Designing an antibody Fv against the Buchnera 2Fe-2S ferredoxin

This site asks a binder to cover exposed hydrophobic side chains while compensating nearby carboxylates and loop backbone for the water they lose. It lies on the 2Fe-2S ferredoxin of Buchnera aphidicola subsp. Schizaphis graminum. All structures and outcomes here are computed predictions, plausible but untested by experiment.

Target sequence: MPKIFFLPHKLLLPKGGCFECKEGETILNVALKNNIKLEHACEKSCACSTCHCIIRKGFLSLSGWSEKEEDVLDKAWGLESTSRLSCQAIIGNIDIEVQIPLYNTNYIIEN

Starting Fv: VH: QVQLVQSGAEVKKPGASVKVSCKAFGYTFTDDVIHWVRQAPGQGLEWVGWISLKNDDINYAQKFQGRVTMTRDTSISTAYMELSRLRSDDTAVYYCARSSLDDPEIAIWGQGTMVTVSS VL: DIQMTQSPSSVSASVGDRVTIACRASESRRRWINWYQQRPGKAPQLLIYAKNTLQSGVPSRFSGSGSGTDFTLTINSLQPEDFATYYCQQVDNTGSTFGGGTKLEIK

The predicted pose of the binder on its target:
Amino acid sequence: MPKIFFLPHKLLLPKGGCFECKEGETILNVALKNNIKLEHACEKSCACSTCHCIIRKGFLSLSGWSEKEEDVLDKAWGLESTSRLSCQAIIGNIDIEVQIPLYNTNYIIEN
Amino acid sequence: QVQLVQSGAEVKKPGASVKVSCKAFGYTFTDDVIHWVRQAPGQGLEWVGWISLKNDDINYAQKFQGRVTMTRDTSISTAYMELSRLRSDDTAVYYCARSSLDDPEIAIWGQGTMVTVSS
Amino acid sequence: DIQMTQSPSSVSASVGDRVTIACRASESRRRWINWYQQRPGKAPQLLIYAKNTLQSGVPSRFSGSGSGTDFTLTINSLQPEDFATYYCQQVDNTGSTFGGGTKLEIK
Repeated sequence: MPKIFFLPHKLLLPKGGCFECKEGETILNVALKNNIKLEHACEKSCACSTCHCIIRKGFLSLSGWSEKEEDVLDKAWGLESTSRLSCQAIIGNIDIEVQIPLYNTNYIIEN
Repeated sequence: QVQLVQSGAEVKKPGASVKVSCKAFGYTFTDDVIHWVRQAPGQGLEWVGWISLKNDDINYAQKFQGRVTMTRDTSISTAYMELSRLRSDDTAVYYCARSSLDDPEIAIWGQGTMVTVSS
Repeated sequence: DIQMTQSPSSVSASVGDRVTIACRASESRRRWINWYQQRPGKAPQLLIYAKNTLQSGVPSRFSGSGSGTDFTLTINSLQPEDFATYYCQQVDNTGSTFGGGTKLEIK
């Protein structure tokens, strides 16, 4: 079974953590079920960037991203080339390492 | 420091198969993605496919589905590409190139292997 | 498969000129755009990866930019060694596609 490694985050997980996960789960769902309160203001609808995370290991093993996810991420603060929306990123068969940004932009398309 | 060395030039007849090797030097060949890219004389670069050395995840360009097989032997740090049912328009230089699962940096390329298909 | 349309197919320029080469993707999900330089008989050399990150050892006169479907490689103040063929490439989790190439010739 793959493992997800969350890097230390001052507010959400000060010492980081390693959790077992399953192929087919989203990064957000694994975070939430392990009491990491990652923001998801649009309820996983891919309409905001509050669930932004940065993949440090295993990026290409995750599910592909849509044009909608890319459009939302383009407006995220702290965007990097391995950024994903954790509500959209589906875990494959390889361990991944995830960084949750300290600050992110809450973005809702409806204005 | 990290280097990819490919097998030598091949001359083949139509209908045959060719297997090109790509040997890595400079460290253990376990976490890489190996791309195969070809270039016909006077033409542009054409992506053939890749193999992930970590989990044997493989993707081929649609054009090569059914004719190409990519494999690896990590004990000798070597990746392979086999192309079957060769035809004259498969004449090209075949390159291997290295990336990782974590970023798109494809900076390390083999020297290329010329494959000539003629009757 | 993603299509990458590169233009122009060739360009003629002088030492010192500024040159821009364009690449258009068939879909807008393209953060991983690489640019390569290739001299005849040689393997391609990476210039730019991830759209705008300069590869180590590449002169700062090279730059990449773009968004959506449209990406550019810019060469400021051309040098004699810059006359070569240039390729764009997209990479995603299912594979890769190259543009058709742009031959940069001395005027």

Binder residues carry H: or L: for the heavy or light chain, numbered sequentially along each; target residues have no prefix. At the start, H:Leu101 and H:Asp102 in CDR-H3 lie along Lys57 to Leu60, and CDR-H2 reaches Asn93 and Ile94. CDR-L1 faces the acidic helix bearing Glu67 and Glu70, and CDR-L3 sits by Trp65. Each variant is made from the current lead, initially this design, and its edits carry forward only if it replaces that lead.

The first variant changes H:Leu101 to Ile and L:Ser28 to Asp, and predicted affinity falls sharply. The leucine packs against Leu60 and forms backbone hydrogen bonds with Phe59 and Leu60, while the serine hydrogen-bonds to Glu67. The variant cannot be placed reliably. Branching near the backbone or an acid facing Glu67 could be responsible.

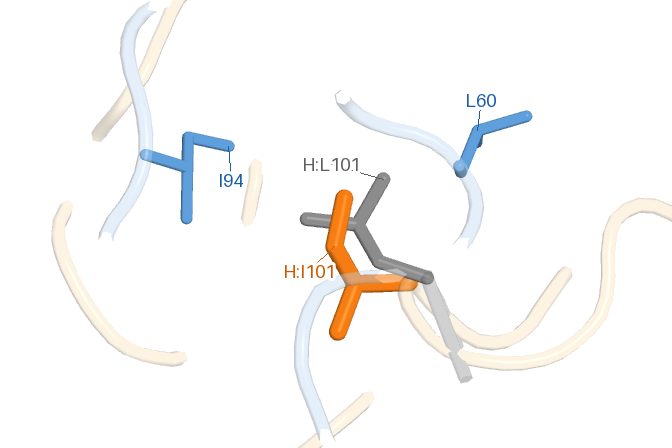
H:Leu101 to Ile near Leu60 and Ile94, with the old side chain gray, the new one orange and target residues blue. Throughout, dashed lines are the polar contacts of just the one model drawn; the text counts only contacts that most of the models share.

Combining H:Leu101 to Arg, L:Arg29 to Ile, L:Arg31 to Tyr and L:Asp92 to Ser produces much weaker modelled binding. In the lead, both arginines meet Glu70, L:Arg31 through a salt bridge, and the aspartate rests on Trp65. No dependable pose emerges. Removing two positive charges beside an acidic helix is a plausible cost, though the four edits cannot be separated.

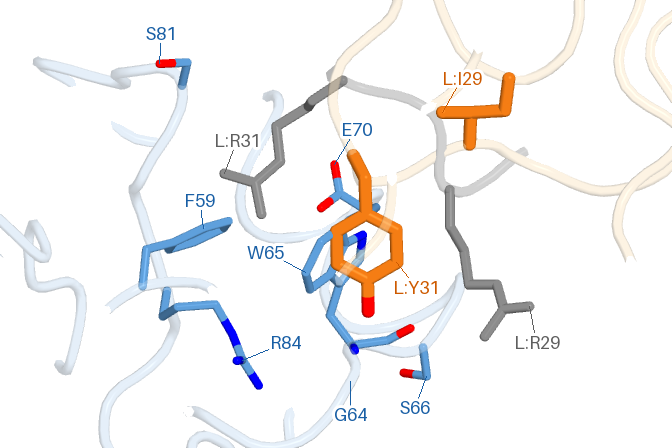
L:Arg31 to Tyr and L:Arg29 to Ile, laid onto the earlier design's pose near Trp65, Glu70 and Ser81.

With H:Asp103 to Thr, the expected result is an improvement in binding, and this becomes the current lead. The aspartate has no stable partner, and the threonine only grazes Thr82. Elsewhere, H:Pro104 gains packing on Leu60 and L:Arg30 a salt bridge to Asp74, while CDR-L1 gives up some contacts with Leu60, Glu67 and Glu70. Shedding an unpaired negative charge near an acidic target may be what helps.

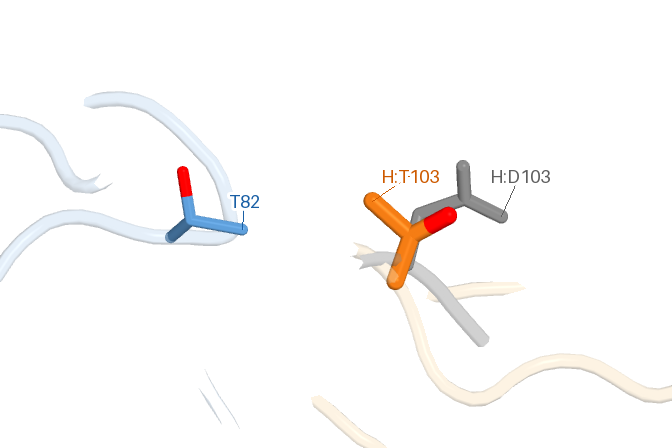
H:Asp103 to Thr beside Thr82.

For the variant with L:Arg31 to Thr and L:Asp92 to Asn, computed binding strength shrinks greatly. The arginine pairs with Glu70 and hydrogen-bonds to the backbone of Ser81 and Ser83, and the aspartate packs against Trp65. The new arrangement is uncertain, but a short, neutral threonine is unlikely to span helix and loop as arginine does.

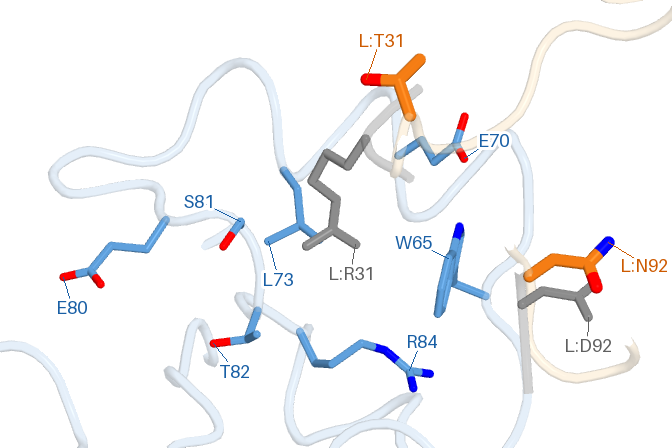
L:Arg31 to Thr and L:Asp92 to Asn, with Trp65, Glu70 and Ser81.

After H:Asp102 to Leu and L:Ser28 to Gly, predicted engagement of the target wanes severely. The aspartate lies against Lys57 and hydrogen-bonds to the Gly58 backbone, while the serine touches Glu67. There is no trustworthy pose to inspect, although a leucine side chain cannot supply that hydrogen bond, and glycine may loosen CDR-L1.

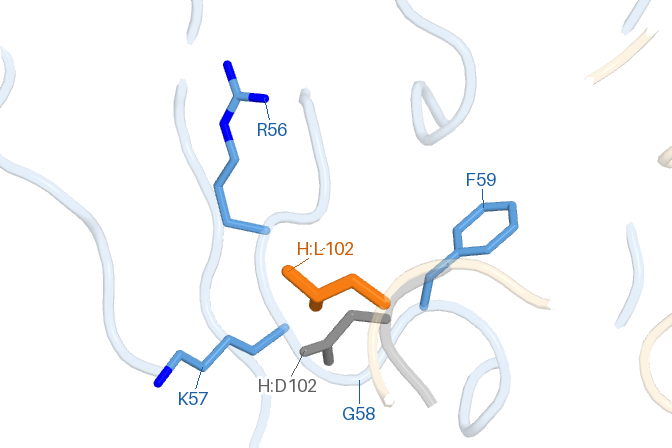
H:Asp102 to Leu, laid onto the earlier design's pose beside Arg56 through Phe59.

Carrying L:Arg31 to Thr alone, the Fv is predicted to associate less readily than the current lead. The Glu70 salt bridge and the bonds to Ser81 and Ser83 disappear, and threonine finds no lasting contact in return. The loss is milder than when L:Asp92 to Asn accompanies it, suggesting that the second edit adds a cost in that pairing.

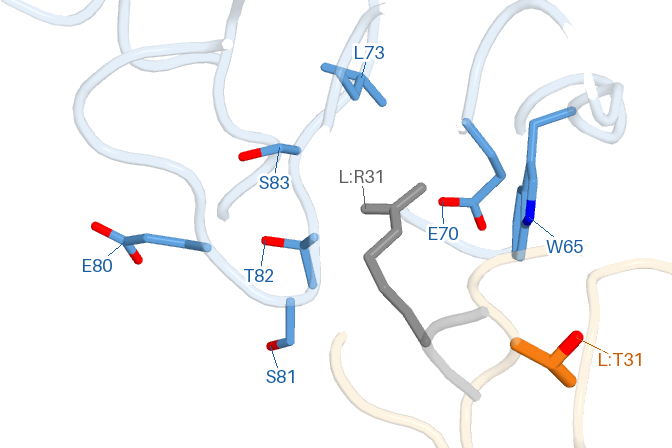
L:Arg31 to Thr, with Glu70 and Glu80 through Ser83.

With H:Ser100 to Thr, L:Val91 to Tyr, L:Asp92 to Asn and L:Asn93 to Gly, predicted affinity rises, and all four carry forward. Tyrosine packs against Trp65, which valine only brushes. L:Asn92 eases away from that ring, L:Gly93 gives up Leu60 packing and a bond to the Leu62 backbone, and H:Thr100 stays marginal. H:Pro104 now reaches Phe59, and L:Arg31 adds contacts with Glu70 and Leu79. Aromatic packing, with glycine making room, is a reasonable explanation, but no single edit can take the credit.

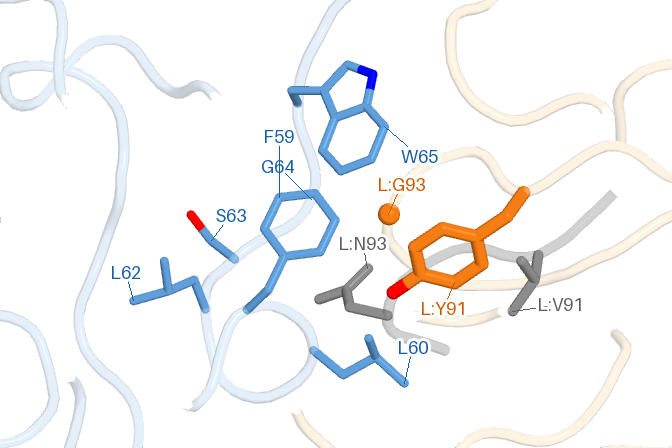
L:Asn93 to Gly and L:Val91 to Tyr near Leu60, Leu62 and Trp65.

Changing L:Arg29 to Ile produces far weaker computed binding. In the current lead this arginine forms salt bridges with Asp71 and Asp74, and without it the Fv finds no convincing position. Since the edit stands alone, it suggests that this part of the helix needs a charged partner that a hydrocarbon cannot replace.

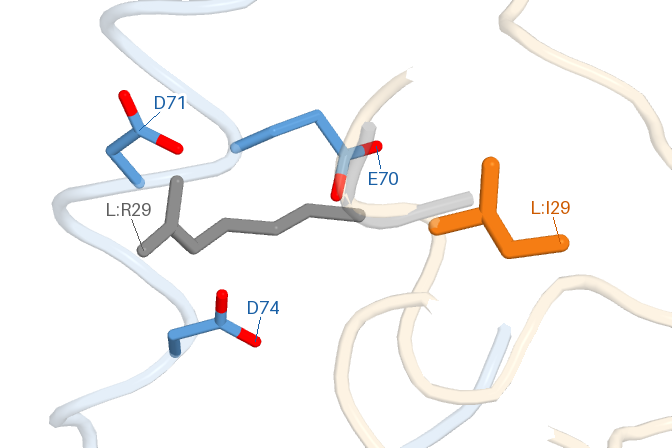
L:Arg29 to Ile opposite Glu70, Asp71 and Asp74.

When the binder takes on H:Asp102 to Leu by itself, the predicted result is a loss of binding. Leucine keeps the contact with Lys57 and adds Arg56, but the Gly58 hydrogen bond goes, as does H:Pro104 packing on Phe59. Extra nonpolar contact apparently does not repay a polar bond that may position the loop.

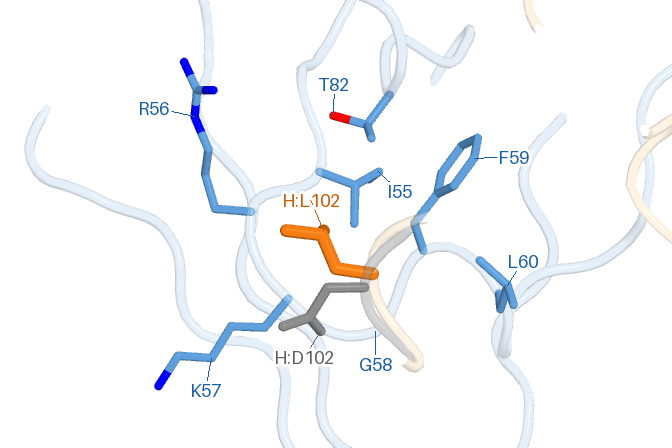
H:Asp102 to Leu among Arg56, Lys57, Gly58 and Phe59.

For H:Thr103 to Glu, modelled binding strength persists at about the same level, so threonine stays. Both residues merely skim Leu60 and Thr82, and L:Ser28 picks up a hydrogen bond to Asp71. Because an acid is tolerated here, charge alone cannot explain the earlier gain from replacing H:Asp103; aspartate's short reach or backbone preferences may matter more.

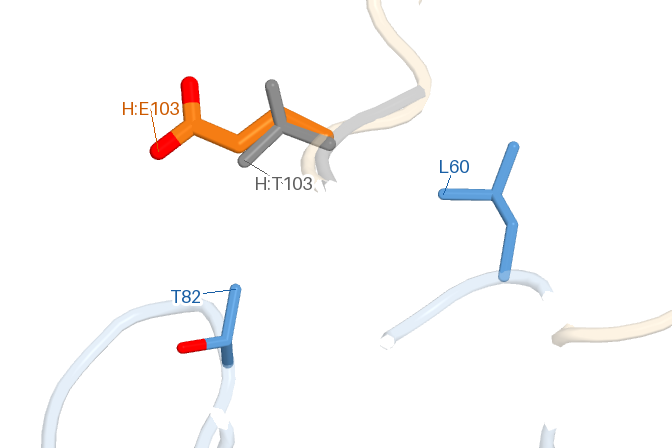
H:Thr103 to Glu near Leu60 and Thr82.

With H:Asn55 to Gly and L:Gly93 to Asn, expected engagement drops steeply. Glycine abandons the hydrogen bond to the target's Asn93 and the packing on Ile94. The restored L:Asn93 regains Leu60 and the Leu62 backbone, and other residues gain packing on Leu60 and Trp65, yet H:Pro104 leaves both Phe59 and Leu60. Either the CDR-H2 loss or this rearrangement could account for the drop.

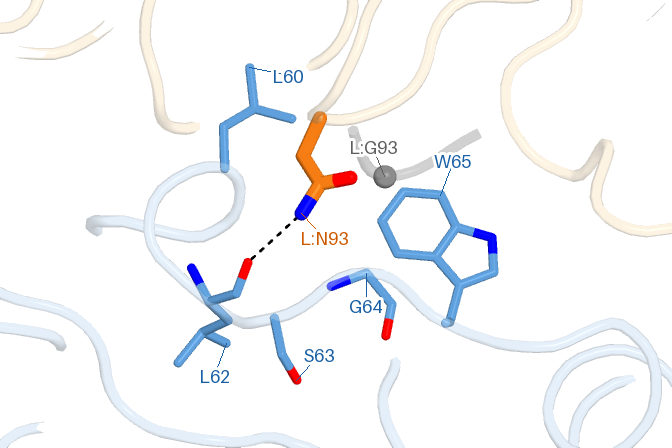
L:Gly93 to Asn beside Leu60, Leu62 and Trp65.

The variant with L:Ser28 to Lys and L:Asn92 to Ser is predicted to associate about as readily as the current lead, which stays. Lysine trades a side-chain hydrogen bond to Glu67 for packing there and a salt bridge to Asp71, and L:Ser92 is as peripheral as the asparagine. At Glu70, L:Arg29 gains a salt bridge while L:Arg31 loses a backbone bond. The new ion pairs may only just repay their desolvation.

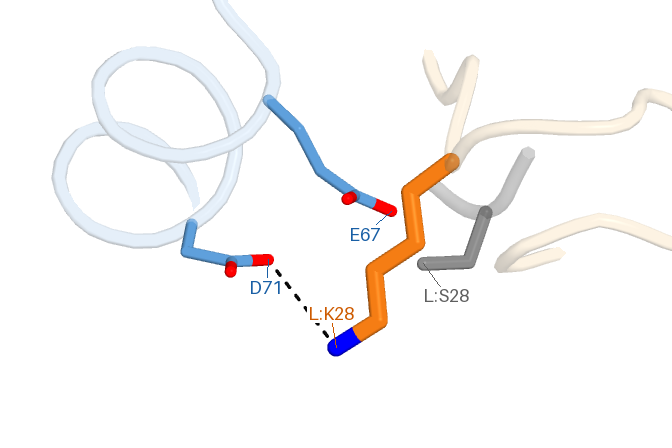
L:Ser28 to Lys with Glu67 and Asp71.

For H:Asp102 to Val, L:Tyr91 to Trp, L:Gly93 to Val and L:Thr94 to Asn together, computed affinity falls a long way. The edits replace the side chains that bond to Gly58 and pack on Trp65, along with two residues lightly touching Gly64. The complex is too uncertain to read, so the missing hydrogen bond and crowding in CDR-L3 remain only possible causes.

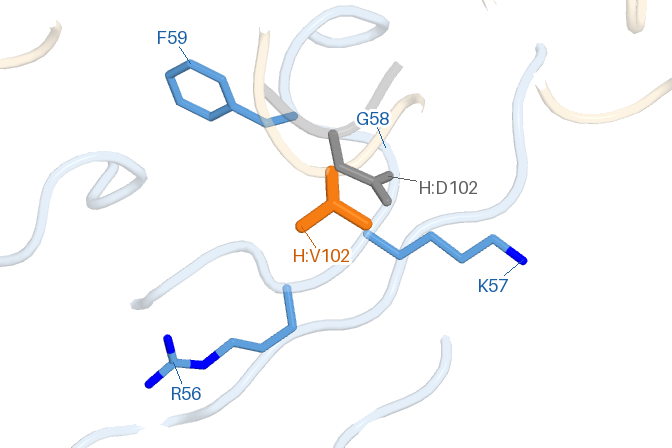
H:Asp102 to Val alongside Arg56 through Phe59.

Pairing H:Asn55 to His with L:Arg29 to Ile produces much weaker predicted binding. Histidine lies against the target's Asn93 and Ile94 without the former hydrogen bond. Isoleucine makes no steady contact in place of the Asp71 and Asp74 salt bridges, and L:Arg31 loses bonds to Glu70 and Glu80. The arginine edit is very costly alone, so this says little about histidine.

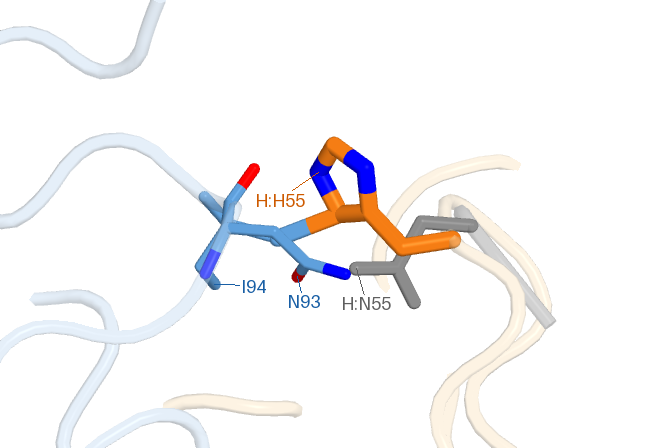
H:Asn55 to His beside the target's Asn93 and Ile94.

With H:Leu101 to Tyr and L:Asn92 to Trp, the expected result is a large loss of binding. Tyrosine retains the backbone bonds to Phe59 and Leu60 and the Ile94 contact, adding packing on Leu60 and Ser61. Tryptophan, like asparagine, hardly meets Gly64 and Trp65. L:Arg31 loses its backbone bond to Glu70, but the contacts do not explain so large a decline.

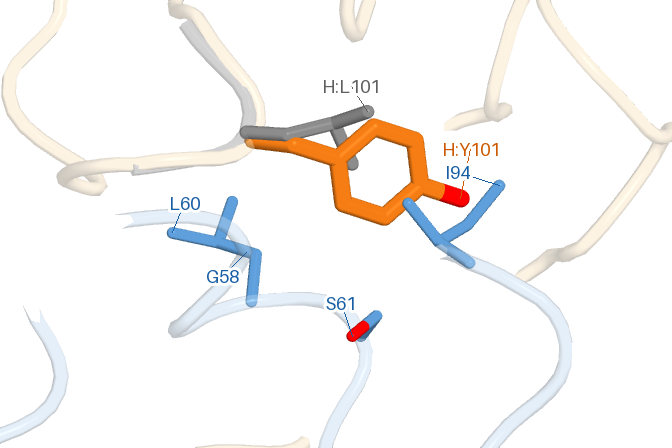
H:Leu101 to Tyr among Gly58, Leu60, Ser61 and Ile94.

For L:Ser28 to His with L:Arg31 to Thr, predicted binding strength grows, and both edits are kept. Histidine preserves the backbone bond to Glu67, packs along Glu67, Glu70 and Asp74, and hydrogen-bonds to Asp71. Threonine retains only Ser81 packing from the arginine's network. H:Val33 gains Leu60, while H:Asn55 loses its hydrogen bond. In this complex L:Arg29 and L:Arg30 both pair with Glu70, and L:Arg30 bonds to the Glu80 and Ser83 backbone. A neighbor taking over the work of L:Arg31 may explain why threonine, harmful alone in an earlier lead, is accommodated here.

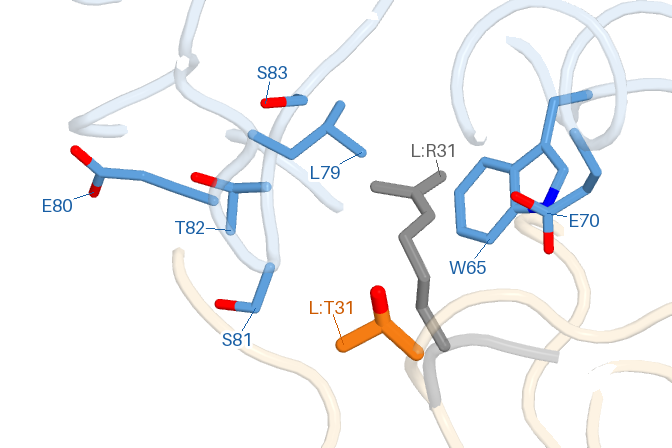
L:Arg31 to Thr near Glu70, Leu79, Glu80 and Ser81.

This last variant is the best overall, with predicted binding far better than that of the start. It carries H:Ser100 to Thr, H:Asp103 to Thr, L:Ser28 to His, L:Arg31 to Thr, L:Val91 to Tyr, L:Asp92 to Asn and L:Asn93 to Gly.

Final Fv: VH: QVQLVQSGAEVKKPGASVKVSCKAFGYTFTDDVIHWVRQAPGQGLEWVGWISLKNDDINYAQKFQGRVTMTRDTSISTAYMELSRLRSDDTAVYYCARSTLDTPEIAIWGQGTMVTVSS VL: DIQMTQSPSSVSASVGDRVTIACRASEHRRTWINWYQQRPGKAPQLLIYAKNTLQSGVPSRFSGSGSGTDFTLTINSLQPEDFATYYCQQYNGTGSTFGGGTKLEIK

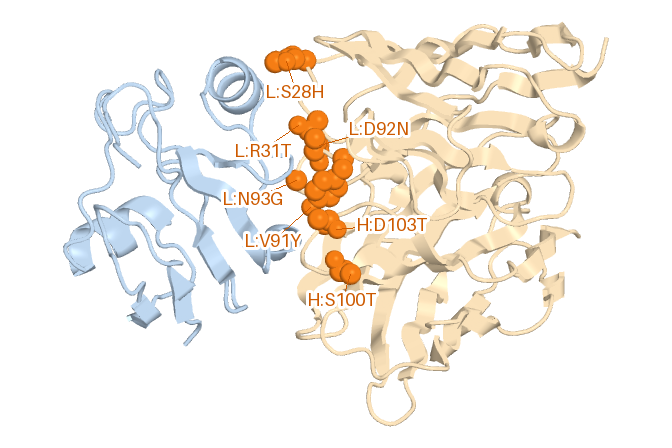
The whole final complex, with the target pale blue, the binder pale orange and side chains that differ from the start as orange spheres.

The predictions favor a binder that meets the acidic helix with positive charge and hydrogen-bond donors. That means keeping L:Arg29 and having another arginine link Glu70 to the backbone around Glu80 and Ser83, a role filled by L:Arg31 or L:Arg30. L:His28 fits along the helix, though its benefit is seen only together with L:Thr31.

Across Phe59, Leu60 and Trp65, they favor compact nonpolar residues at H:Val33 and H:Pro104 and aromatic rings at L:Trp32 and L:Tyr91, with the small L:Gly93 nearby. H:Leu101 supplies backbone pairing, H:Asp102 a hydrogen-bond acceptor for Gly58, and H:Lys54 and H:Asn55 cover Ile94.

The clearest things to avoid are hydrophobic replacements for L:Arg29 or H:Asp102, and removing L:Arg31 with nothing to assume its contacts. Every variant replacing H:Leu101 also fares badly, although none tests it alone. Extra salt bridges or bulkier side chains do not by themselves guarantee better predicted binding.